User: The target is the winged helix DNA-binding protein from Longibaculum muris.

Target sequence: MTENKTLSNLSSVFDSATRIQIMASLTVSPLTYAQLKKICQVTDGKLFRHIDKLIEEGFIEFEKERNDDIKYKRHTIYQLTETGRDTFQQFMKLLMESMI

Starting minibinder: SKEKEEEKEIKKLYKELREKLEELFEAADMDEKEAEEFAEFIFELVEGSKNQIEALKFLINLLDKLIEVWKEIKEEDQ

Modelled complex:
Amino acid sequence: MTENKTLSNLSSVFDSATRIQIMASLTVSPLTYAQLKKICQVTDGKLFRHIDKLIEEGFIEFEKERNDDIKYKRHTIYQLTETGRDTFQQFMKLLMESMI
Amino acid sequence: SKEKEEEKEIKKLYKELREKLEELFEAADMDEKEAEEFAEFIFELVEGSKNQIEALKFLINLLDKLIEVWKEIKEEDQ
């Protein structure tokens, strides 16, 4: 069923504390790459992989209108997509429902 | 009495959660409508949780981390 695929996909995207941190922070406000790096306290290489994963899933986006090649630049602003916000909220509800 | 003791713990943690939310709203300079919507989401998570004490503790810790981020952001802007 599609619900099983969706739940499995949620687990694979949110099995990283770093990606959870990114999504939680962006729920509060759009943030720059530099700000996300401070939040996550990981190397640039690790952060690039997490950002790429979230963009690939359609959960976050960055400003494209000012410069086409600005992904990963220090001042690049990231924000949740509508899909990302809804999916993260669903994930958090499932997580809280399963806590003992 | 076990039930009453648990209720006291939950009340204490809700108060702490509200205090952290207010601190985050001030740090992030959120307007009142945005702040209310964010708080509603956070409280909905607790209400839907299987173990409210653990959910409250988890969310308080999450908010602490977010508060530190926004305080640091404000310091850089000065």
């Amino acid at each position: 069923m599609t619900e099983n695929k969706t739940l499995s996909n949620l687990s694979s995207v949110f099995d990283s504390a770093t990606r959870i941190q990114i999504m939680a922070s962006l729920t509060v406000s759009p943030l720059t790459y530099a700000q996300l790096k401070k939040i996550c306290q990981v190397t640039d290489g690790k952060l690039f992989r997490h950002i790429d994963k979230l963009i690939e899933e359609g959960f976050i986006e960055f400003e494209k209108e000012r410069n086409d090649d600005i992904k990963y630049k220090r001042h690049t602003i990231y924000q949740l997509t509508e899909t990302g916000r809804d999916t993260f909220q669903q994930f958090m509800k499932l997580l809280m429902e399963s806590m003992i | 009495s076990k039930e009453k003791e648990e209720e006291k713990e939950i009340k204490k943690l809700y108060k702490e959660l509200r205090e952290k939310l207010e601190e985050l709203f001030e740090a992030a300079d959120m307007d009142e409508k945005e702040a209310e919507e964010f708080a509603e989401f956070i409280f909905e998570l607790v209400e839907g949780s299987k173990n409210q004490i653990e959910a409250l503790k988890f969310l308080i810790n999450l908010l602490d981390k977010l508060i530190e981020v926004w305080k640091e952001i404000k310091e850089e802007d000065q």

All structures and binding effects here are computed, not measured.

How does F41M in the binder's second helix fare?

Reply: It scores level with the starting design, which remains the parent sequence. The binder's Phe41 rests against the target's Gln89 and Met92. Methionine keeps Gln89 and trades Met92 for Thr27, apparently an even exchange.

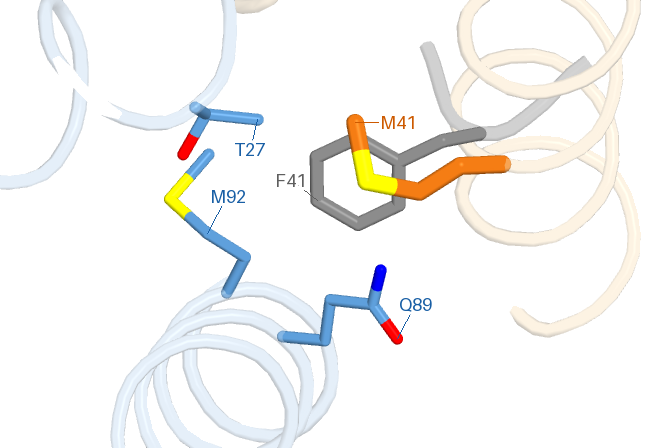
F41M, with the old side chain in gray, the new one in orange and target residues Thr27, Gln89 and Met92 in blue. Dashes in these pictures mark polar contacts in a single prediction; the text counts only contacts that most of the models share.

User: What about N51Y, in the loop after that helix?

Reply: This candidate scores below the parent sequence. Asn51 touches the target's Ile100 and hydrogen-bonds to its backbone. Tyrosine keeps the touch but loses the bond, suggesting that the short amide suits this spot better.

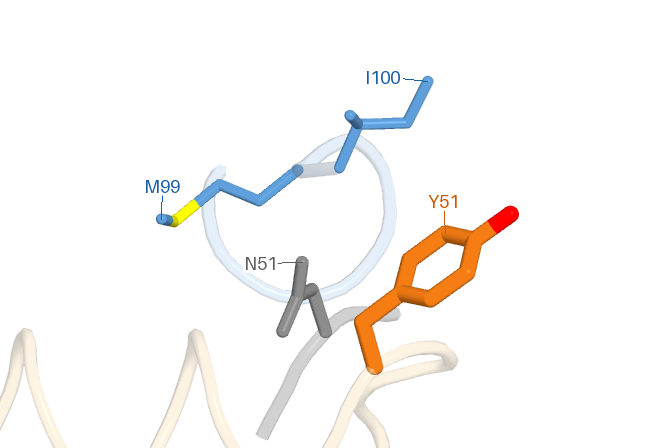
N51Y beside the target's Met99 and Ile100.

User: And F41W?

Reply: It scores above the parent sequence and takes its place. Tryptophan retains the target's Gln89 and Met92 while adding Thr27 and Phe88. Its larger ring seems to span a patch that phenylalanine and methionine each cover only in part.

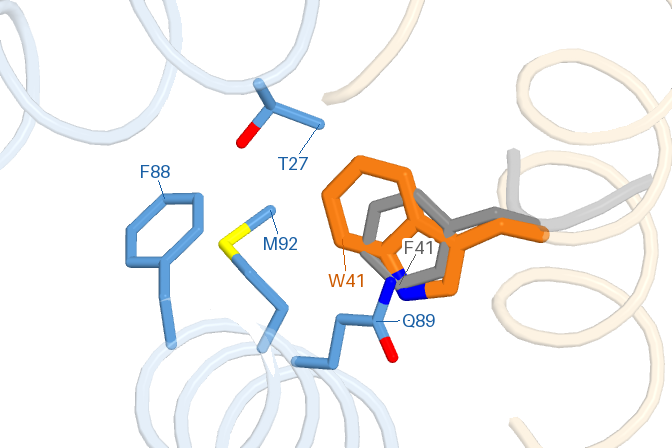
F41W with the target's Thr27, Phe88, Gln89 and Met92.

User: What does L45Y do, one helical turn along?

Reply: The candidate scores far below the parent sequence. Leu45 nestles among the target's Met92, Lys93 and Met96, whereas with tyrosine no reliable binding arrangement is predicted. A long, hydroxyl-tipped ring may not fit this largely nonpolar site.

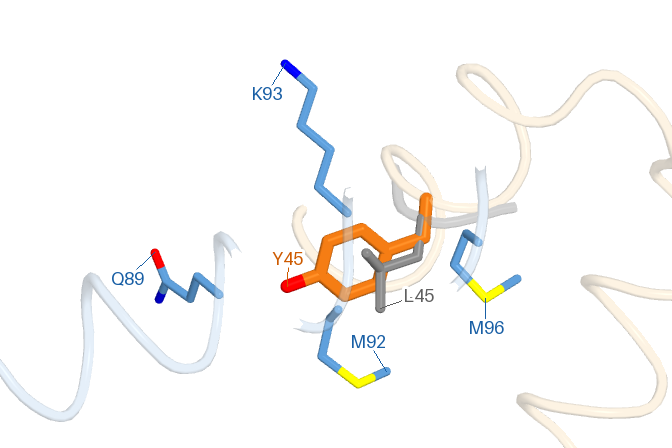
L45Y near the target's Met92, Lys93 and Met96.

User: How about M30E in the first loop, F38Y in the second helix and E54K in the third?

Reply: Together they score about even with the parent sequence and are not kept. Position 30 exchanges contact with the target's Val28 for a hydrogen bond to Ser29. Tyr38 adds a hydrogen bond to the target's Thr27, and Lys54 adds one to the backbone of target Ile100. Losses may offset these gains: the binder's Lys50 gives up its backbone bond with target Met96, and binder Leu66 leaves target Ala24.

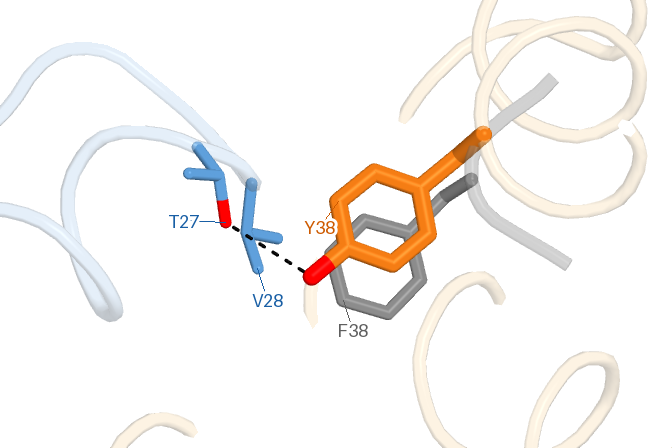
F38Y beside the target's Thr27 and Val28.

User: What happens with L45K, N51H and E76S?

Reply: They score far below the parent sequence, with no dependable model of the complex. The substitutions remove the leucine lying against target Met92 and Met96, the asparagine bonded to target Ile100 and a glutamate paired with target Arg74. A charge among the methionines is plausibly costly, but its effect cannot be separated out.

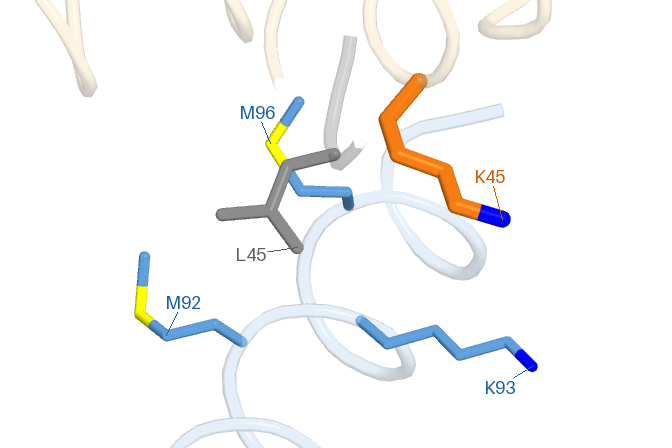
L45K with the target's Met92, Lys93 and Met96.

User: And G48L in the second helix with F58H in the third?

Reply: This pair scores far below the parent sequence. Leu48 reaches the target's Lys93, but where Phe58 covers target Leu95, Met96 and Met99, histidine retains only Met99. The binder's Lys50 backbone bond also disappears. Poorer hydrophobic coverage by the smaller, more polar ring is a likely contributor, though neither substitution is tried alone.

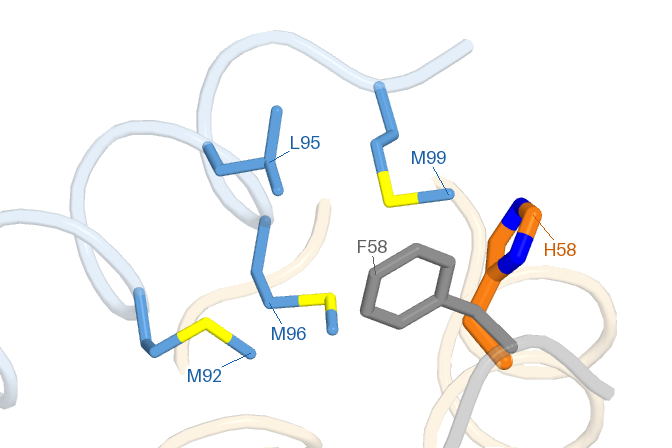
F58H among the target's Met92, Leu95, Met96 and Met99.

User: How does the loop substitution S49Y do?

Reply: It scores far below the parent sequence. Ser49 sits against the target's Met96, and tyrosine adds hydrogen bonds to the target backbone at Lys93, Met96 and Glu97. However, the binder's Lys50 loses its backbone bond, Phe58 loses target Leu95 and Leu66 loses target Ala24. The bulky ring may win its own contacts by shifting the rest of the interface.

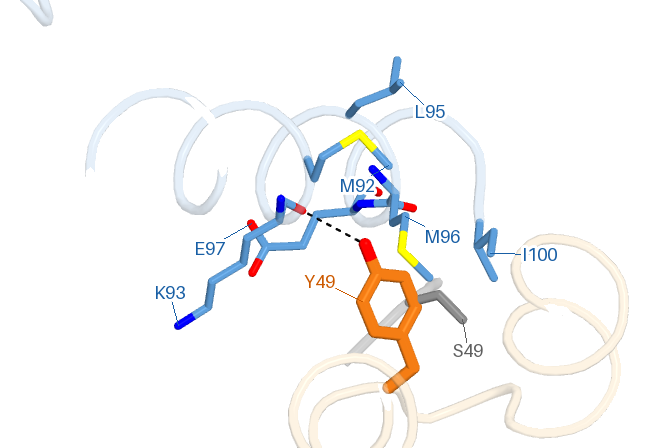
S49Y with the target's Lys93, Met96 and Glu97.

User: What of L24N in the first helix, with L62I and E76D in the third?

Reply: The combination scores far below the parent sequence. Position 24 only grazes the target's Val28 either way, position 62 loses its faint contact with target Ala24 and Met92, and Asp76 forms a salt bridge with target Lys38. These modest changes do not explain so large a drop.

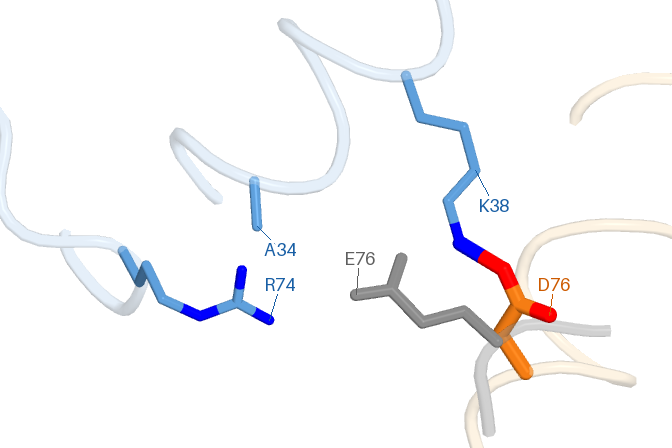
E76D near the target's Ala34, Lys38 and Arg74.

User: What if F38Y and E76D are paired?

Reply: This candidate scores above the parent sequence, and both substitutions carry forward. Tyr38 preserves phenylalanine's packing against the target's Thr27 and Val28 and adds a hydrogen bond to Thr27. The shorter Asp76 makes its salt bridge with target Lys38 instead of Arg74. Either could supply the gain, and their earlier companions may have masked a benefit.

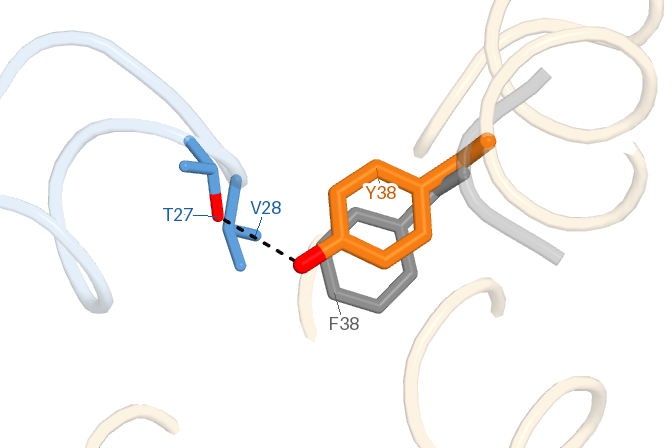
F38Y alongside the target's Thr27 and Val28.

User: How do Y38K and I73T fare?

Reply: They score far below the parent sequence, and the binder cannot be placed with confidence. Lysine removes the ring lying on target Thr27 and Val28, while threonine replaces the third-helix isoleucine touching target Gln35. Losing nonpolar surface at either site could be responsible.

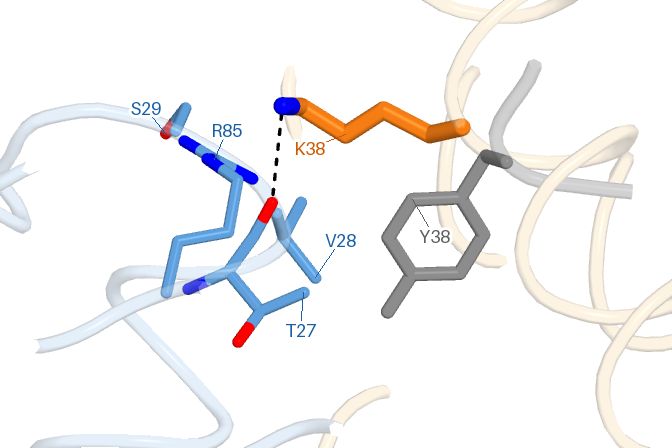
Y38K with the target's Thr27, Val28, Ser29 and Arg85.

User: And S49A, L62Y and I73L together?

Reply: Scoring above the parent sequence, this candidate replaces it. Ala49 stays against the target's Met96, and the neighboring Lys50 regains its backbone bond. Tyr62 settles onto target Ala24 and Met92, which leucine only brushes, and Leu73 reaches target Ile39 as well as Gln35. Although binder Trp41 loses target Thr27, the overall fit seems fuller. No single substitution can take the credit.

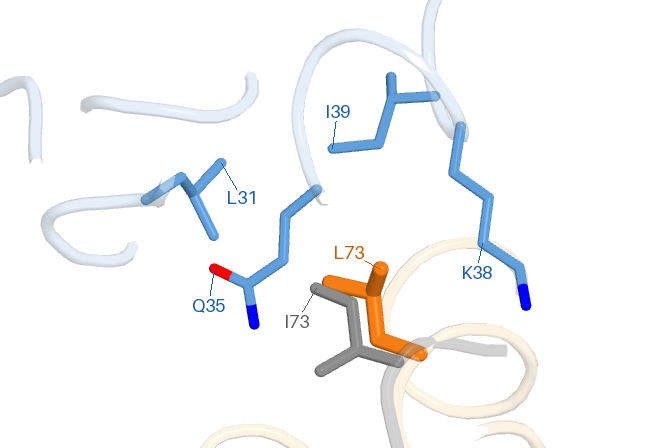
I73L among the target's Leu31, Gln35, Lys38 and Ile39.

User: What about L59Q, Y62E and L66E, along the third helix?

Reply: That set scores far below the parent sequence and yields no trustworthy complex. The original side chains cover the target's Met96, Ala24, Met92 and Val28. These nonpolar residues offer no charged partners, so burying an amide and two carboxylates against them is probably unfavorable.

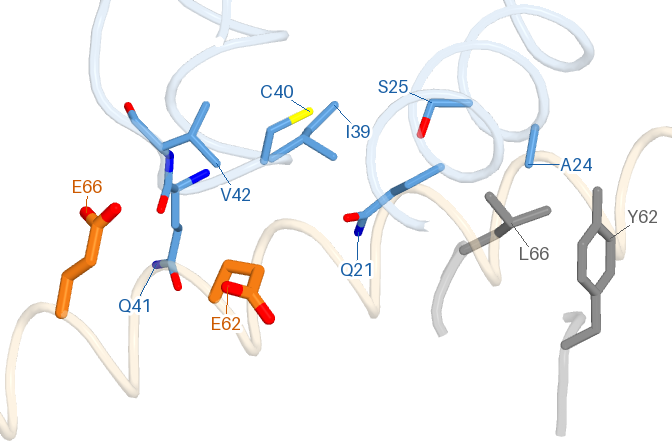
Y62E and L66E, laid onto the earlier design's pose, near the target's Gln21, Ala24, Ser25 and Ile39.

User: What does E72V do, farther along that helix?

Reply: It scores on a par with the parent sequence, which stays. Valine leans on the target's Lys38 as glutamate does, hinting that the charge is dispensable here. The binder's Lys50 backbone bond is lost without evident cost.

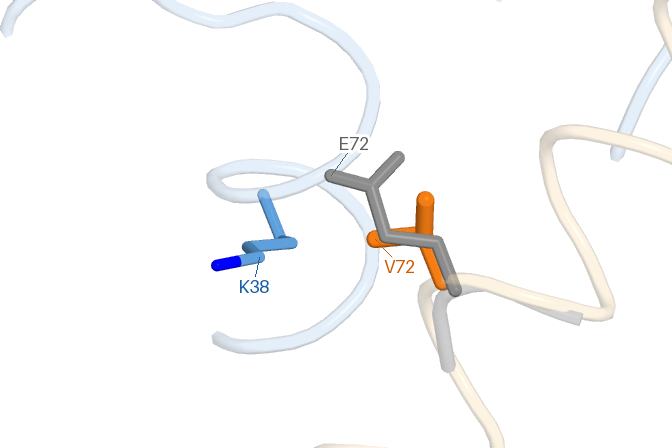
E72V beside the target's Lys38.

User: And A55Q, near the start of the same helix?

Reply: The two sequences score about the same, so alanine stays. Glutamine turns glancing contact with the target's Met96 and Met99 into closer packing and bonds to the Met96 backbone. Meanwhile the binder's Ala49 and Lys50 lose their hold on that methionine, so the changes may cancel.

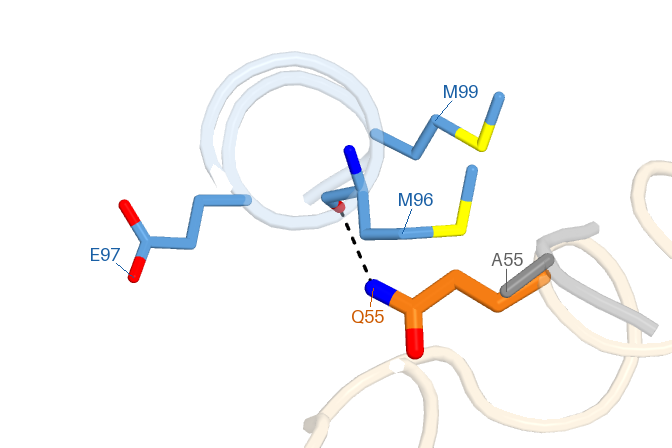
A55Q with the target's Met96, Glu97 and Met99.

User: How about A28S in the first helix with V69A in the third?

Reply: This candidate scores level with the parent sequence and is not adopted. Binder position 28 remains at the fringe of target Val28, and Ala69 still reaches target Ile39, suggesting that both sites tolerate small changes.

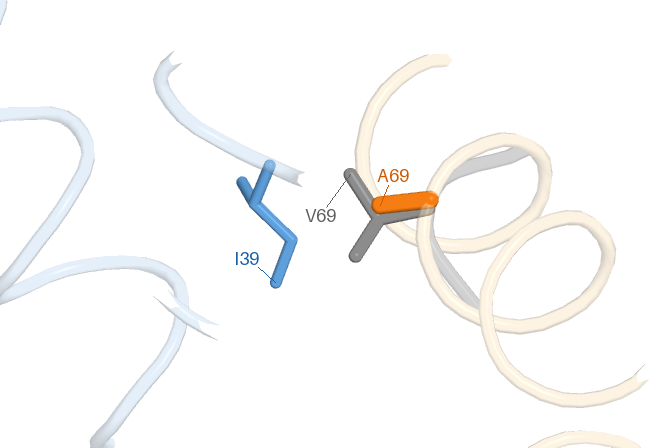
V69A next to the target's Ile39.

User: What is the effect of D76N?

Reply: It scores much like the parent sequence, which is retained. Asparagine still lies against the target's Lys38 but cannot form the salt bridge, so that charge pair appears to add little to predicted binding.

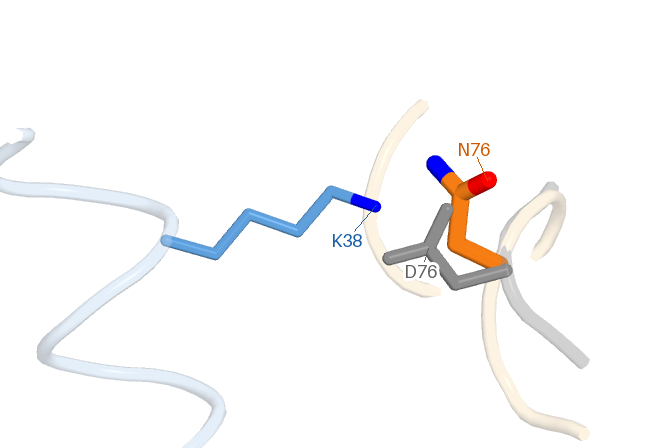
D76N beside the target's Lys38.

User: Which design comes out best, and what does this target want from a binder?

Reply: The best carries F38Y, F41W, S49A, L62Y, I73L and E76D. It scores far above the starting design, with a confidently predicted interface.

Final sequence: SKEKEEEKEIKKLYKELREKLEELFEAADMDEKEAEEYAEWIFELVEGAKNQIEALKFLINYLDKLIEVWKELKEDDQ

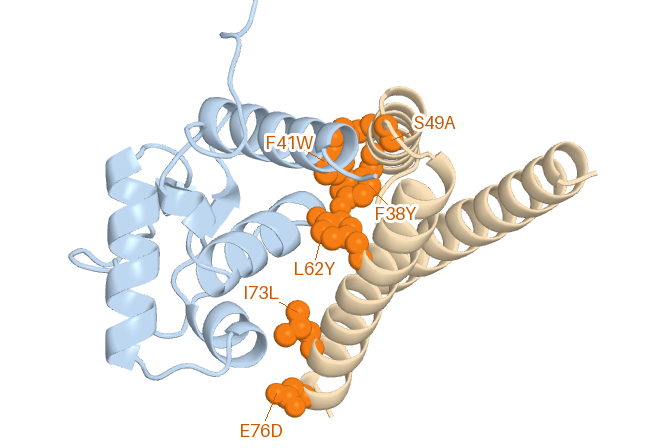
The final complex, with the target in pale blue, the binder in pale orange and side chains that differ from the start as orange spheres.

The predictions favor broad hydrophobic coverage of two target regions. Along the target's Phe88 to Met99, the binder uses Trp41, Leu45, Phe58 and Leu59, with tryptophan the only gain traced to a single substitution. Around the target's Ala24 to Ile39, it uses Tyr38, Leu66, Trp70 and Leu73, while its Tyr62 bridges the two regions.

In the binder's loop, they favor a small residue at 49 and an asparagine at 51 that can bond to the target's backbone. Binder positions 55, 69, 72 and 76 look more forgiving, and neither 72 nor 76 seems to need its charge.

They disfavor tyrosine at 45 or 49 and, judging from combined substitutions, charged or strongly polar replacements at 38, 45, 58, 59, 62 and 66. Extra hydrogen bonds alone do not ensure better predicted binding, especially when existing packing is lost.